A phenylalanine sat at one end of the site, where a nonpolar strip of helical surface met a rim of charged side chains. It belonged to our target, the bacterial flagellar export chaperone FliS, and facing it was a minibinder of 93 residues. Every structure here was computed, and every verdict on binding was inferred from those structures, with nothing measured.

The target sequence was: MSNPYASSAGNAYRETEILSATPGRLVVLTFDGLLAALARARVGITMGNDDVRIAGFDKARLMLGELLAALDVERGGDIARQLSGLYVFLLSELVTLGVRPDVATLDRITGIVRELRDAFHQIADTPRREVA

The starting binder was: MEEDKVRLSKETVEFFREAFRRLNPDASEEERRRVEELLKALEEGLPEEEAIEVLEELIDLIAKGSEFYGYLKGRGMILIALHRYERFERERQ

Predicted complex (target, then binder):
């Protein structure tokens, strides 16, 4: 599958092609996997099931690592660099949560991830707008 | 407080300014002035709720009805998420 070359003068504004080396729909699916893993970890915490909690956080770190690896910080400018910093921060927080579970912190992280997922969904799957 | 403010970097402000210029070559002087007002406000910093409203107006002026509307809207959503992350990170110190 070939992408149009948005590097010609007028079309460098597509976030998916600038921010990520991965197609935007795959980025959204990866965020969905991350959210599902965080939800599984939360269930593990509330049920007191260490195996479920640990598996959830392990998967979450894997998904977040994929998101970080997909960033194109050289072409994505300031926003891609800021996203890289955010992803690194979240990875660190997930490590801490795996050792010392904290539902309040997990819920804060899940909220941030959900907002990012919604943003990338907006970029990748935006229906065309009618102006009339 | 100042730490509750959404503040765009000069690079991000310039990105939106260039997007406006490219997508609206026939913009009126009033439209150009309004876009500059919104950009300066975002660069100086705004409370989150106000920043969301300003970003919505800015993106509408730049790209409403364009195939780039969703792209710019999503970018604005990322900027708000980054602000919330930075606040969260500071609280963790």
């Amino acid at each position: 599958m070939s992408n149009p070359y948005a590097s010609s003068a007028g079309n460098a504004y597509r976030e998916t092609e600038i921010l990520s080396a991965t197609p935007g729909r795959l980025v959204v699916l990866t965020f969905d996997g991350l959210l599902a893993a965080l939800a599984r970890a939360r269930v593990g915490i509330t049920m007191g099931n260490d195996d479920v909690r640990i598996a959830g956080f392990d998967k979450a770190r894997l998904m977040l690592g994929e998101l970080l690896a997909a960033l194109d910080v050289e072409r994505g400018g300031d926003i891609a660099r800021q996203l890289s910093g955010l992803y690194v921060f979240l990875l660190s927080e997930l490590v801490t949560l795996g050792v010392r579970p904290d539902v309040a912190t997990l819920d804060r992280i899940t909220g941030i991830v959900r907002e990012l997922r919604d943003a990338f969904h907006q970029i990748a799957d935006t229906p065309r707008r009618e102006v009339a | 407080m100042e730490e509750d403010k959404v503040r765009l970097s000069k690079e991000t402000v310039e990105f939106f300014r260039e997007a406006f210029r490219r997508l609206n070559p026939d913009a009126s002087e009033e439209e150009r002035r309004r876009v500059e007002e919104l950009l300066k406000a975002l660069e100086e910093g705004l409370p989150e709720e106000e920043a969301i409203e300003v970003l919505e107006e800015l993106i509408d002026l730049i790209a409403k009805g364009s195939e780039f509307y969703g792209y710019l809207k999503g970018r604005g959503m990322i900027l708000i998420a980054l602000h919330r992350y930075e606040r969260f990170e500071r609280e963790r110190q």

That phenylalanine was the target's F89. The binder laid its fourth helix along the strip, from F89 past L86 and L83 to I79, while its first helix approached the target's Y13 and D78. Each candidate carried one edit to the best design so far, which I'll call the reference.

We began with K73→I, in the binder's fourth helix, where the lysine rested against the target's Q122. With this edit, the predicted association seemed to deteriorate sharply. No reliable pose emerged, so there were no new contacts to inspect. A short, branched hydrocarbon may have been a poor substitute for a flexible, charged chain beside a polar glutamine.

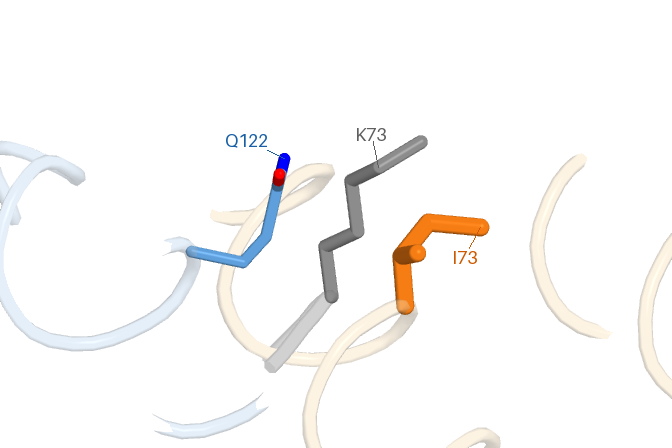
K73→I beside the target's Q122, with the old side chain in gray, the new one in orange and target residues in blue. Dashes in these pictures mark polar contacts in a single prediction; only those that persist from model to model count as bonds in the text.

Next came E18→D, shortening a first-helix glutamate that had no persistent contact with the target. The modelled complex appeared far less stable than the reference, and the binder could not be placed with confidence. The contacts did not explain this, although aspartate is generally less comfortable in a helix.

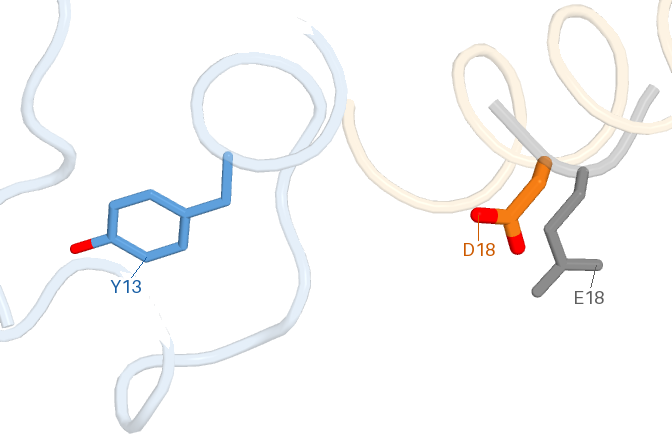
E18→D, shown with the target's Y13.

E91→N changed a glutamate near the end of the fourth helix that formed a salt bridge with the target's R108. It seemed strongly unfavorable to predicted binding, leaving the pose uncertain. Asparagine is shorter and neutral, so the likely cost was the charge pairing.

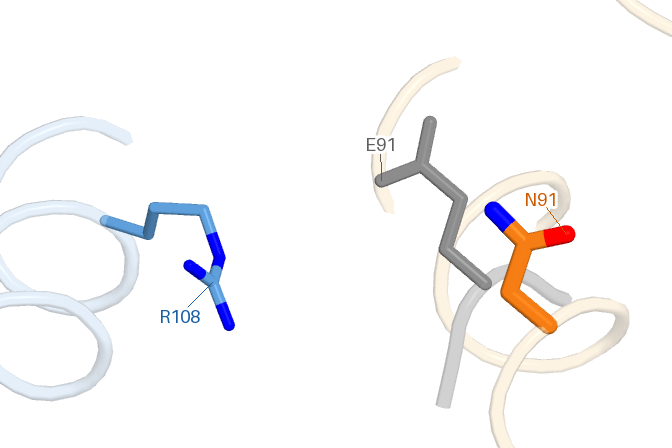
E91→N, shown with the target's R108.

With R75→F, an aromatic ring replaced a fourth-helix arginine that lay against the target's I79. This variant was expected to bind much less tightly than the reference, and it gave no trustworthy pose. A ring might sound suitable beside isoleucine, but arginine can offer a flexible nonpolar stem while keeping its tip in water, which phenylalanine cannot.

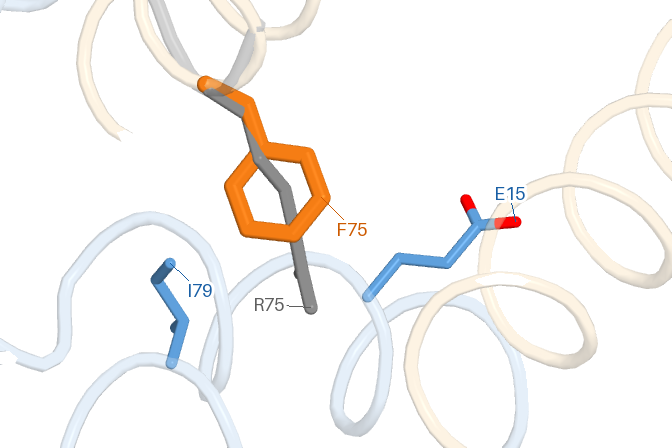
R75→F, shown with the target's E15 and I79.

One turn along, L79→M altered a binder leucine that also leaned on the target's I79. The computed association seemed to deteriorate badly, with no settled arrangement of the partners. Both side chains are hydrophobic, so leucine's branched shape may have been what mattered.

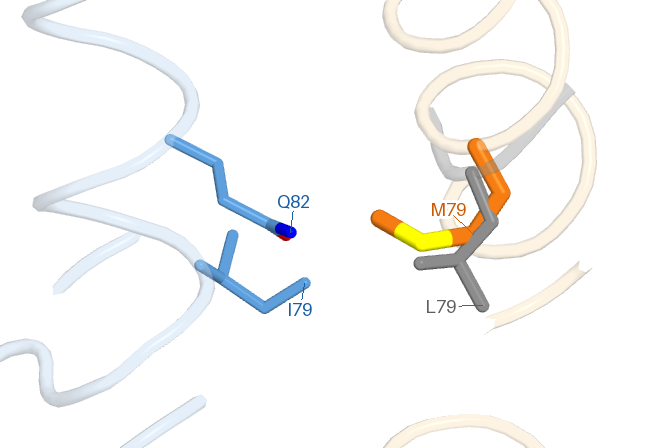
L79→M, shown with the target's I79 and Q82.

E86→R reversed the charge of a fourth-helix residue that only grazed the target's Q82. Carrying it, the modelled complex appeared more stable than the reference. The arginine made a hydrogen bond to Q82, plausibly because it reached farther and offered donors to the glutamine's oxygen. This candidate became the reference.

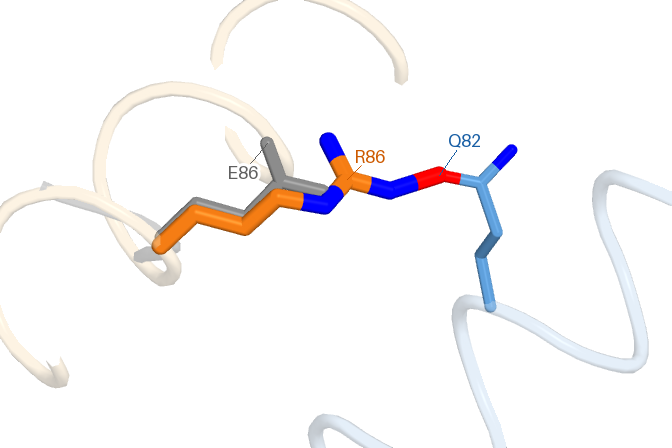
E86→R, shown with the target's Q82.

We then returned to the lysine against the target's Q122, with K73→A. In the prediction, this seemed highly unfavorable to binding, and no dependable pose was found. Since isoleucine and alanine had both fared poorly, the position probably needed lysine's length, its charge, or both.

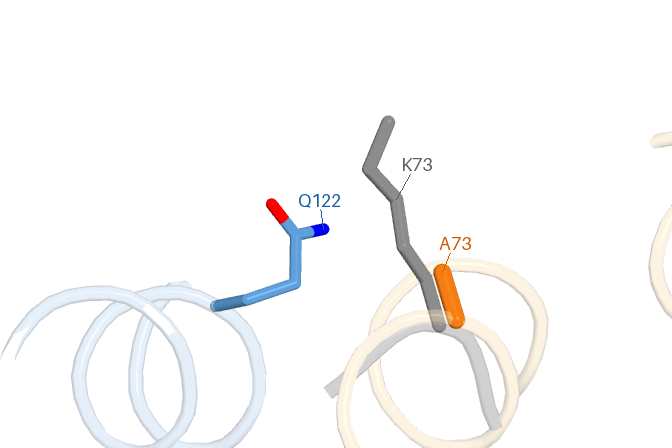
K73→A beside the target's Q122, with the variant laid onto the earlier design's pose.

Y85→K replaced a fourth-helix tyrosine nestled against the target's L86 and F89. The variant was predicted to bind less tightly than the reference. Lysine still touched both residues, but elsewhere the binder's S9, E11 and L82 lost their respective contacts with the target's D78, R81 and L83. A thin, charged chain presumably supported this nonpolar patch less well than a broad ring.

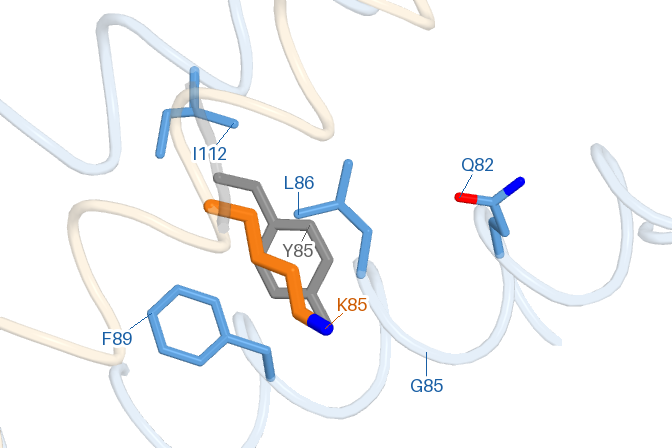
Y85→K, shown with the target's L86, F89 and neighboring residues.

In the first helix, E11→Y changed a glutamate that formed a salt bridge with the target's R81 while lying against the like-charged D78. The predicted association seemed to deteriorate. Tyrosine found no lasting partner, although the binder's Y71 picked up the target's I18. Apparently the salt bridge was worth more than any relief from repulsion.

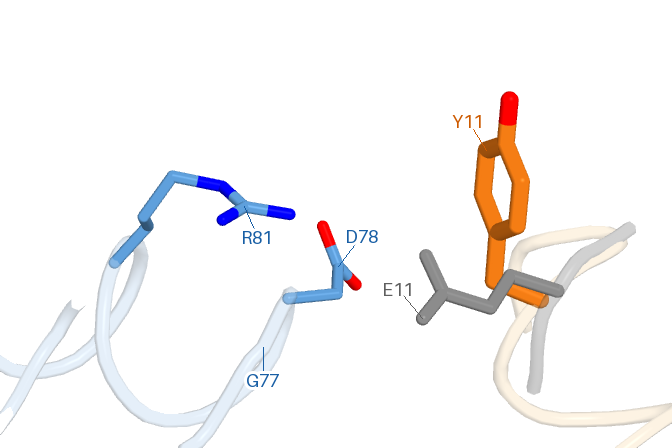
E11→Y, shown with the target's G77, D78 and R81.

Next door, T12→N replaced a threonine that just brushed the target's D78. The computed complex appeared more stable than the reference. Asparagine lightly touched the target's D78, I79 and Q82, while the binder's A81 gained contact with E115 and its R92 recovered a hydrogen bond to T105. Such light local contacts suggested a subtle change in how the helices sat, and the edit was carried forward.

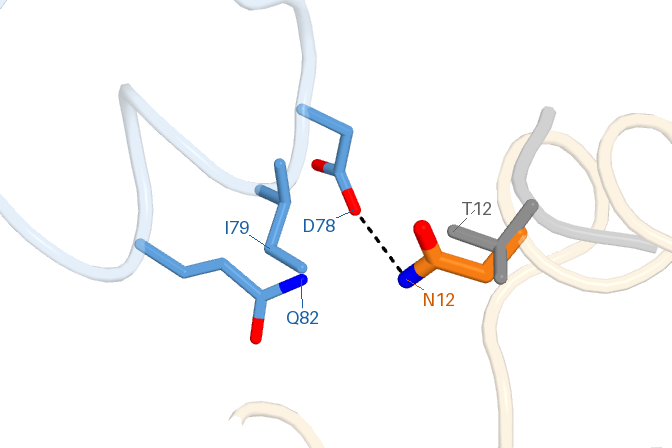
T12→N, shown with the target's D78, I79 and Q82.

R22→H changed a first-helix arginine that, in this reference, hydrogen-bonded to the target's S8. It seemed inconsequential for predicted binding. Histidine kept no regular target contact, and the binder's E67 and A81 slipped away from the target's P127 and E115. That hydrogen bond probably contributed little, and the reference stayed as it was.

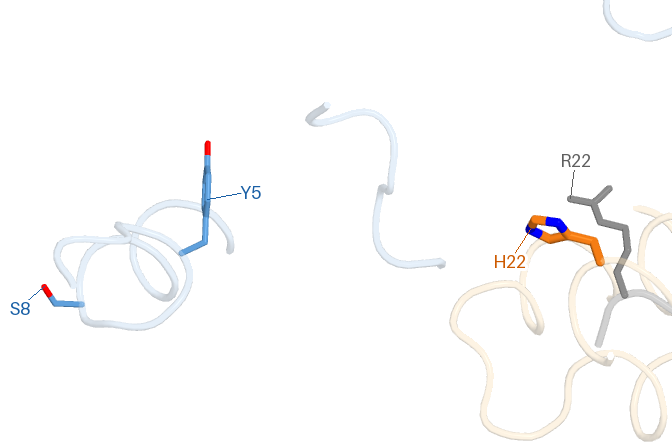
R22→H, shown with the target's Y5 and S8.

N12→A then trimmed the asparagine that skimmed the target's D78, I79 and Q82. This variant was expected to bind about as well as the reference. Alanine made no consistent contact, and the binder's A81 again left the target's E115. The earlier gain may therefore have come from removing threonine, whose branching suits helices poorly, more than from anything asparagine touched. We kept the asparagine.

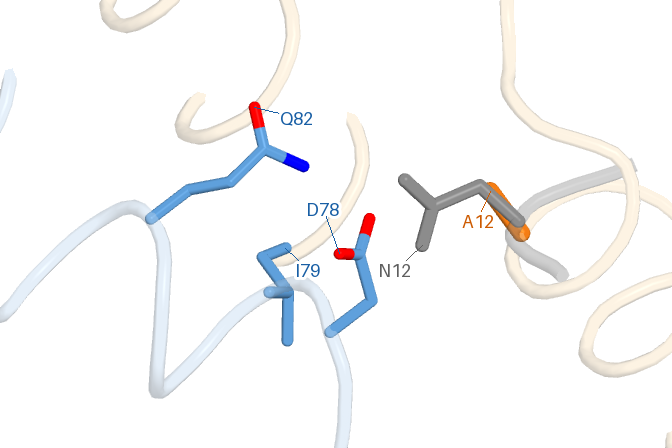
N12→A, shown with the target's D78, I79 and Q82.

Back in the fourth helix, R84→I replaced an arginine that formed a salt bridge with the target's E115. The modelled association seemed to deteriorate severely. Isoleucine settled against the target's I112, but the binder's E67, A81 and R92 lost contacts elsewhere. A new hydrophobic contact apparently could not repay the missing charge pair.

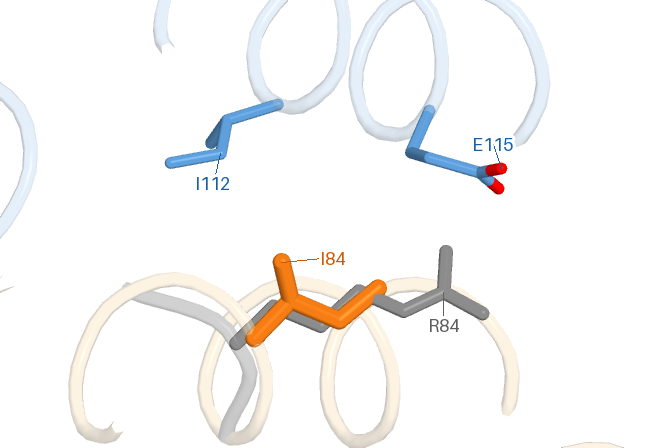
R84→I, shown with the target's I112 and E115.

R84→Y put a tyrosine in place of that same partner of the target's E115. The predicted complex appeared far less stable than the reference, with no convincing pose. Neither neutral replacement had served, which pointed to a need for positive charge here.

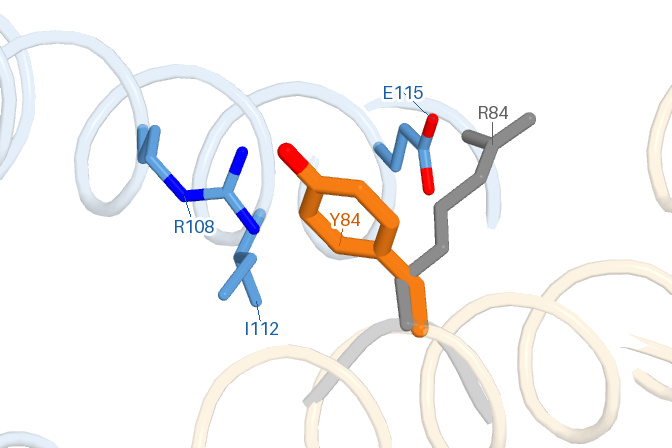
R84→Y, shown with the target's R108, I112 and E115.

R22→S revisited the arginine hydrogen-bonded to the target's S8. It seemed to make little difference to computed binding. Serine rested against S8, while the binder's A81 and R92 lost their contacts with the target's E115 and T105. With both histidine and serine tolerated, this looked like a permissive peripheral position, and the reference was unchanged.

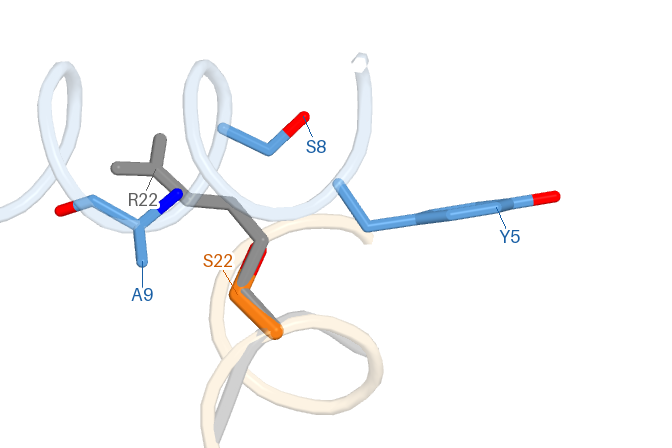
R22→S near the target's Y5, S8 and A9, with the old binder laid onto the new pose.

A81→W enlarged a fourth-helix alanine tucked against the target's E115 and L116. The variant was predicted to bind far less tightly than the reference, and its placement was unresolved. The helices probably approached too closely here to admit tryptophan's double ring.

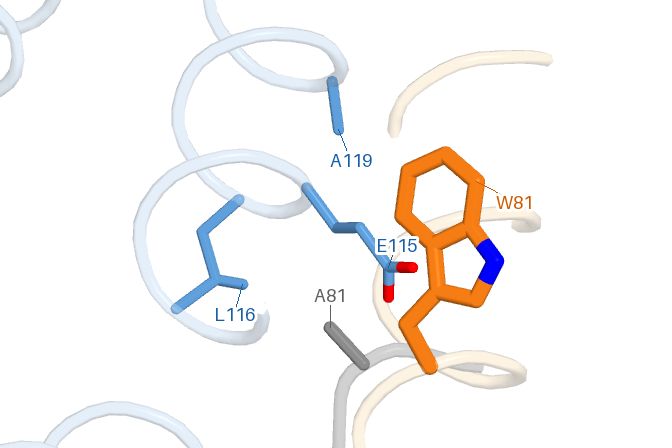
A81→W, shown with the target's E115, L116 and A119.

Its neighbor went the other way in L82→A, shrinking a leucine that lay across the target's Q82, L83 and L86. The predicted association seemed to deteriorate greatly. Alanine reached only Q82, and the losses elsewhere included the hydrogen bond from the binder's R86. The edit likely left a hollow over the target's leucines, in the middle of the interface.

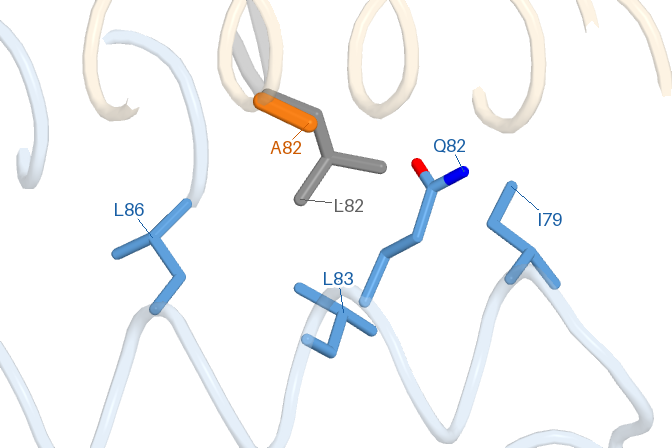
L82→A, shown with the target's I79, Q82, L83 and L86.

I78→L rearranged the branching of a fourth-helix residue seated among the target's I79, L83, A119 and F120. The modelled complex appeared about as stable as the reference. Leucine kept all those partners; the binder's E11 gained the target's G77, and its A81 lost E115 and L116. The pocket seemed to accept either shape at this size, and isoleucine stayed.

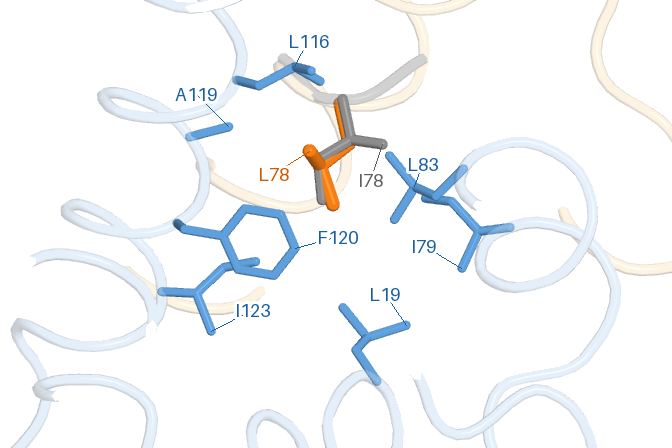
I78→L in the pocket around the target's I79, L83, A119 and F120.

E67→P changed a glutamate in the loop before the fourth helix, which in the reference lay against the target's P127. It seemed favorable to predicted binding. Proline made only glancing contact with the target's T126 and P127, and the binder's A81 and R92 lost their contacts with E115 and T105. The contacts did not account for the gain, though proline may have stiffened the loop. This edit was kept.

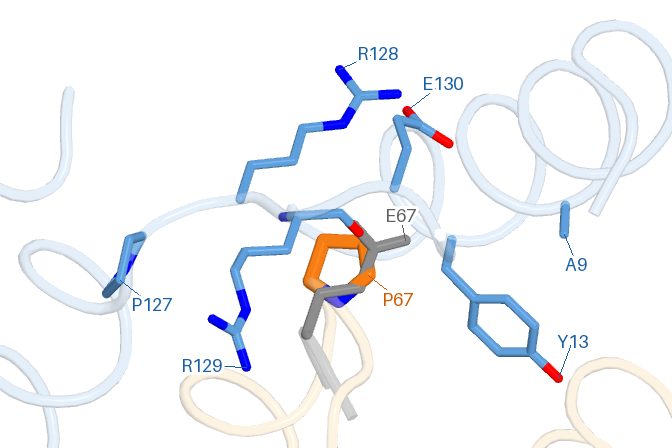
E67→P, shown with the target's Y13, P127 and nearby residues.

That made the overall best design T12→N + E67→P + E86→R. It had a confidently modelled interface, in which the binder's N12 now hydrogen-bonded to the target's D78, and it was predicted to bind far better than the starting binder.

Its sequence was: MEEDKVRLSKENVEFFREAFRRLNPDASEEERRRVEELLKALEEGLPEEEAIEVLEELIDLIAKGSPFYGYLKGRGMILIALHRYRRFERERQ

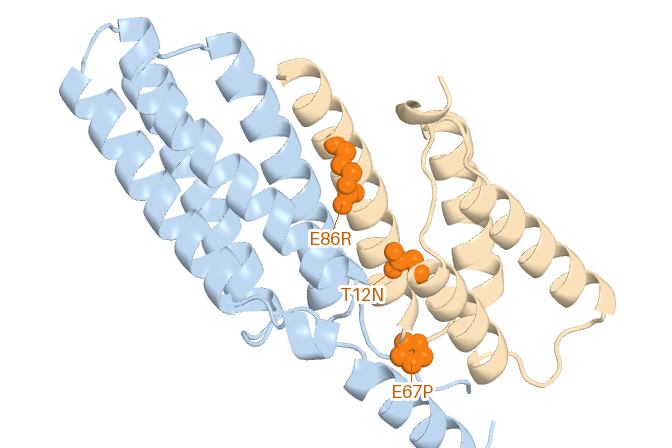
The final complex, with the target in pale blue, the binder in pale orange and the side chains that differ from the start as orange spheres.

So what did this target want? The predictions favored a helix fitted closely to its nonpolar strip. On the binder, that meant isoleucine or leucine at 78, leucine at 79 and 82, a small residue at 81, and tyrosine at 85 against the target's L86 and F89. The binder's M77 and F88 also lay along this surface, but were never varied.

Around that core, the predictions favored long, charged side chains: the binder's E11, R84 and E91 opposite the target's R81, E115 and R108, with K73 against Q122, R75 against I79 and R86 reaching Q82. They also preferred proline at loop position 67, asparagine or alanine over threonine at 12, and glutamate over aspartate at 18, while position 22 was forgiving. What they argued against was crowding position 81, hollowing out 82, putting a charge at 85, or trading the rim's charged residues for neutral ones, even where a new hydrophobic contact was on offer.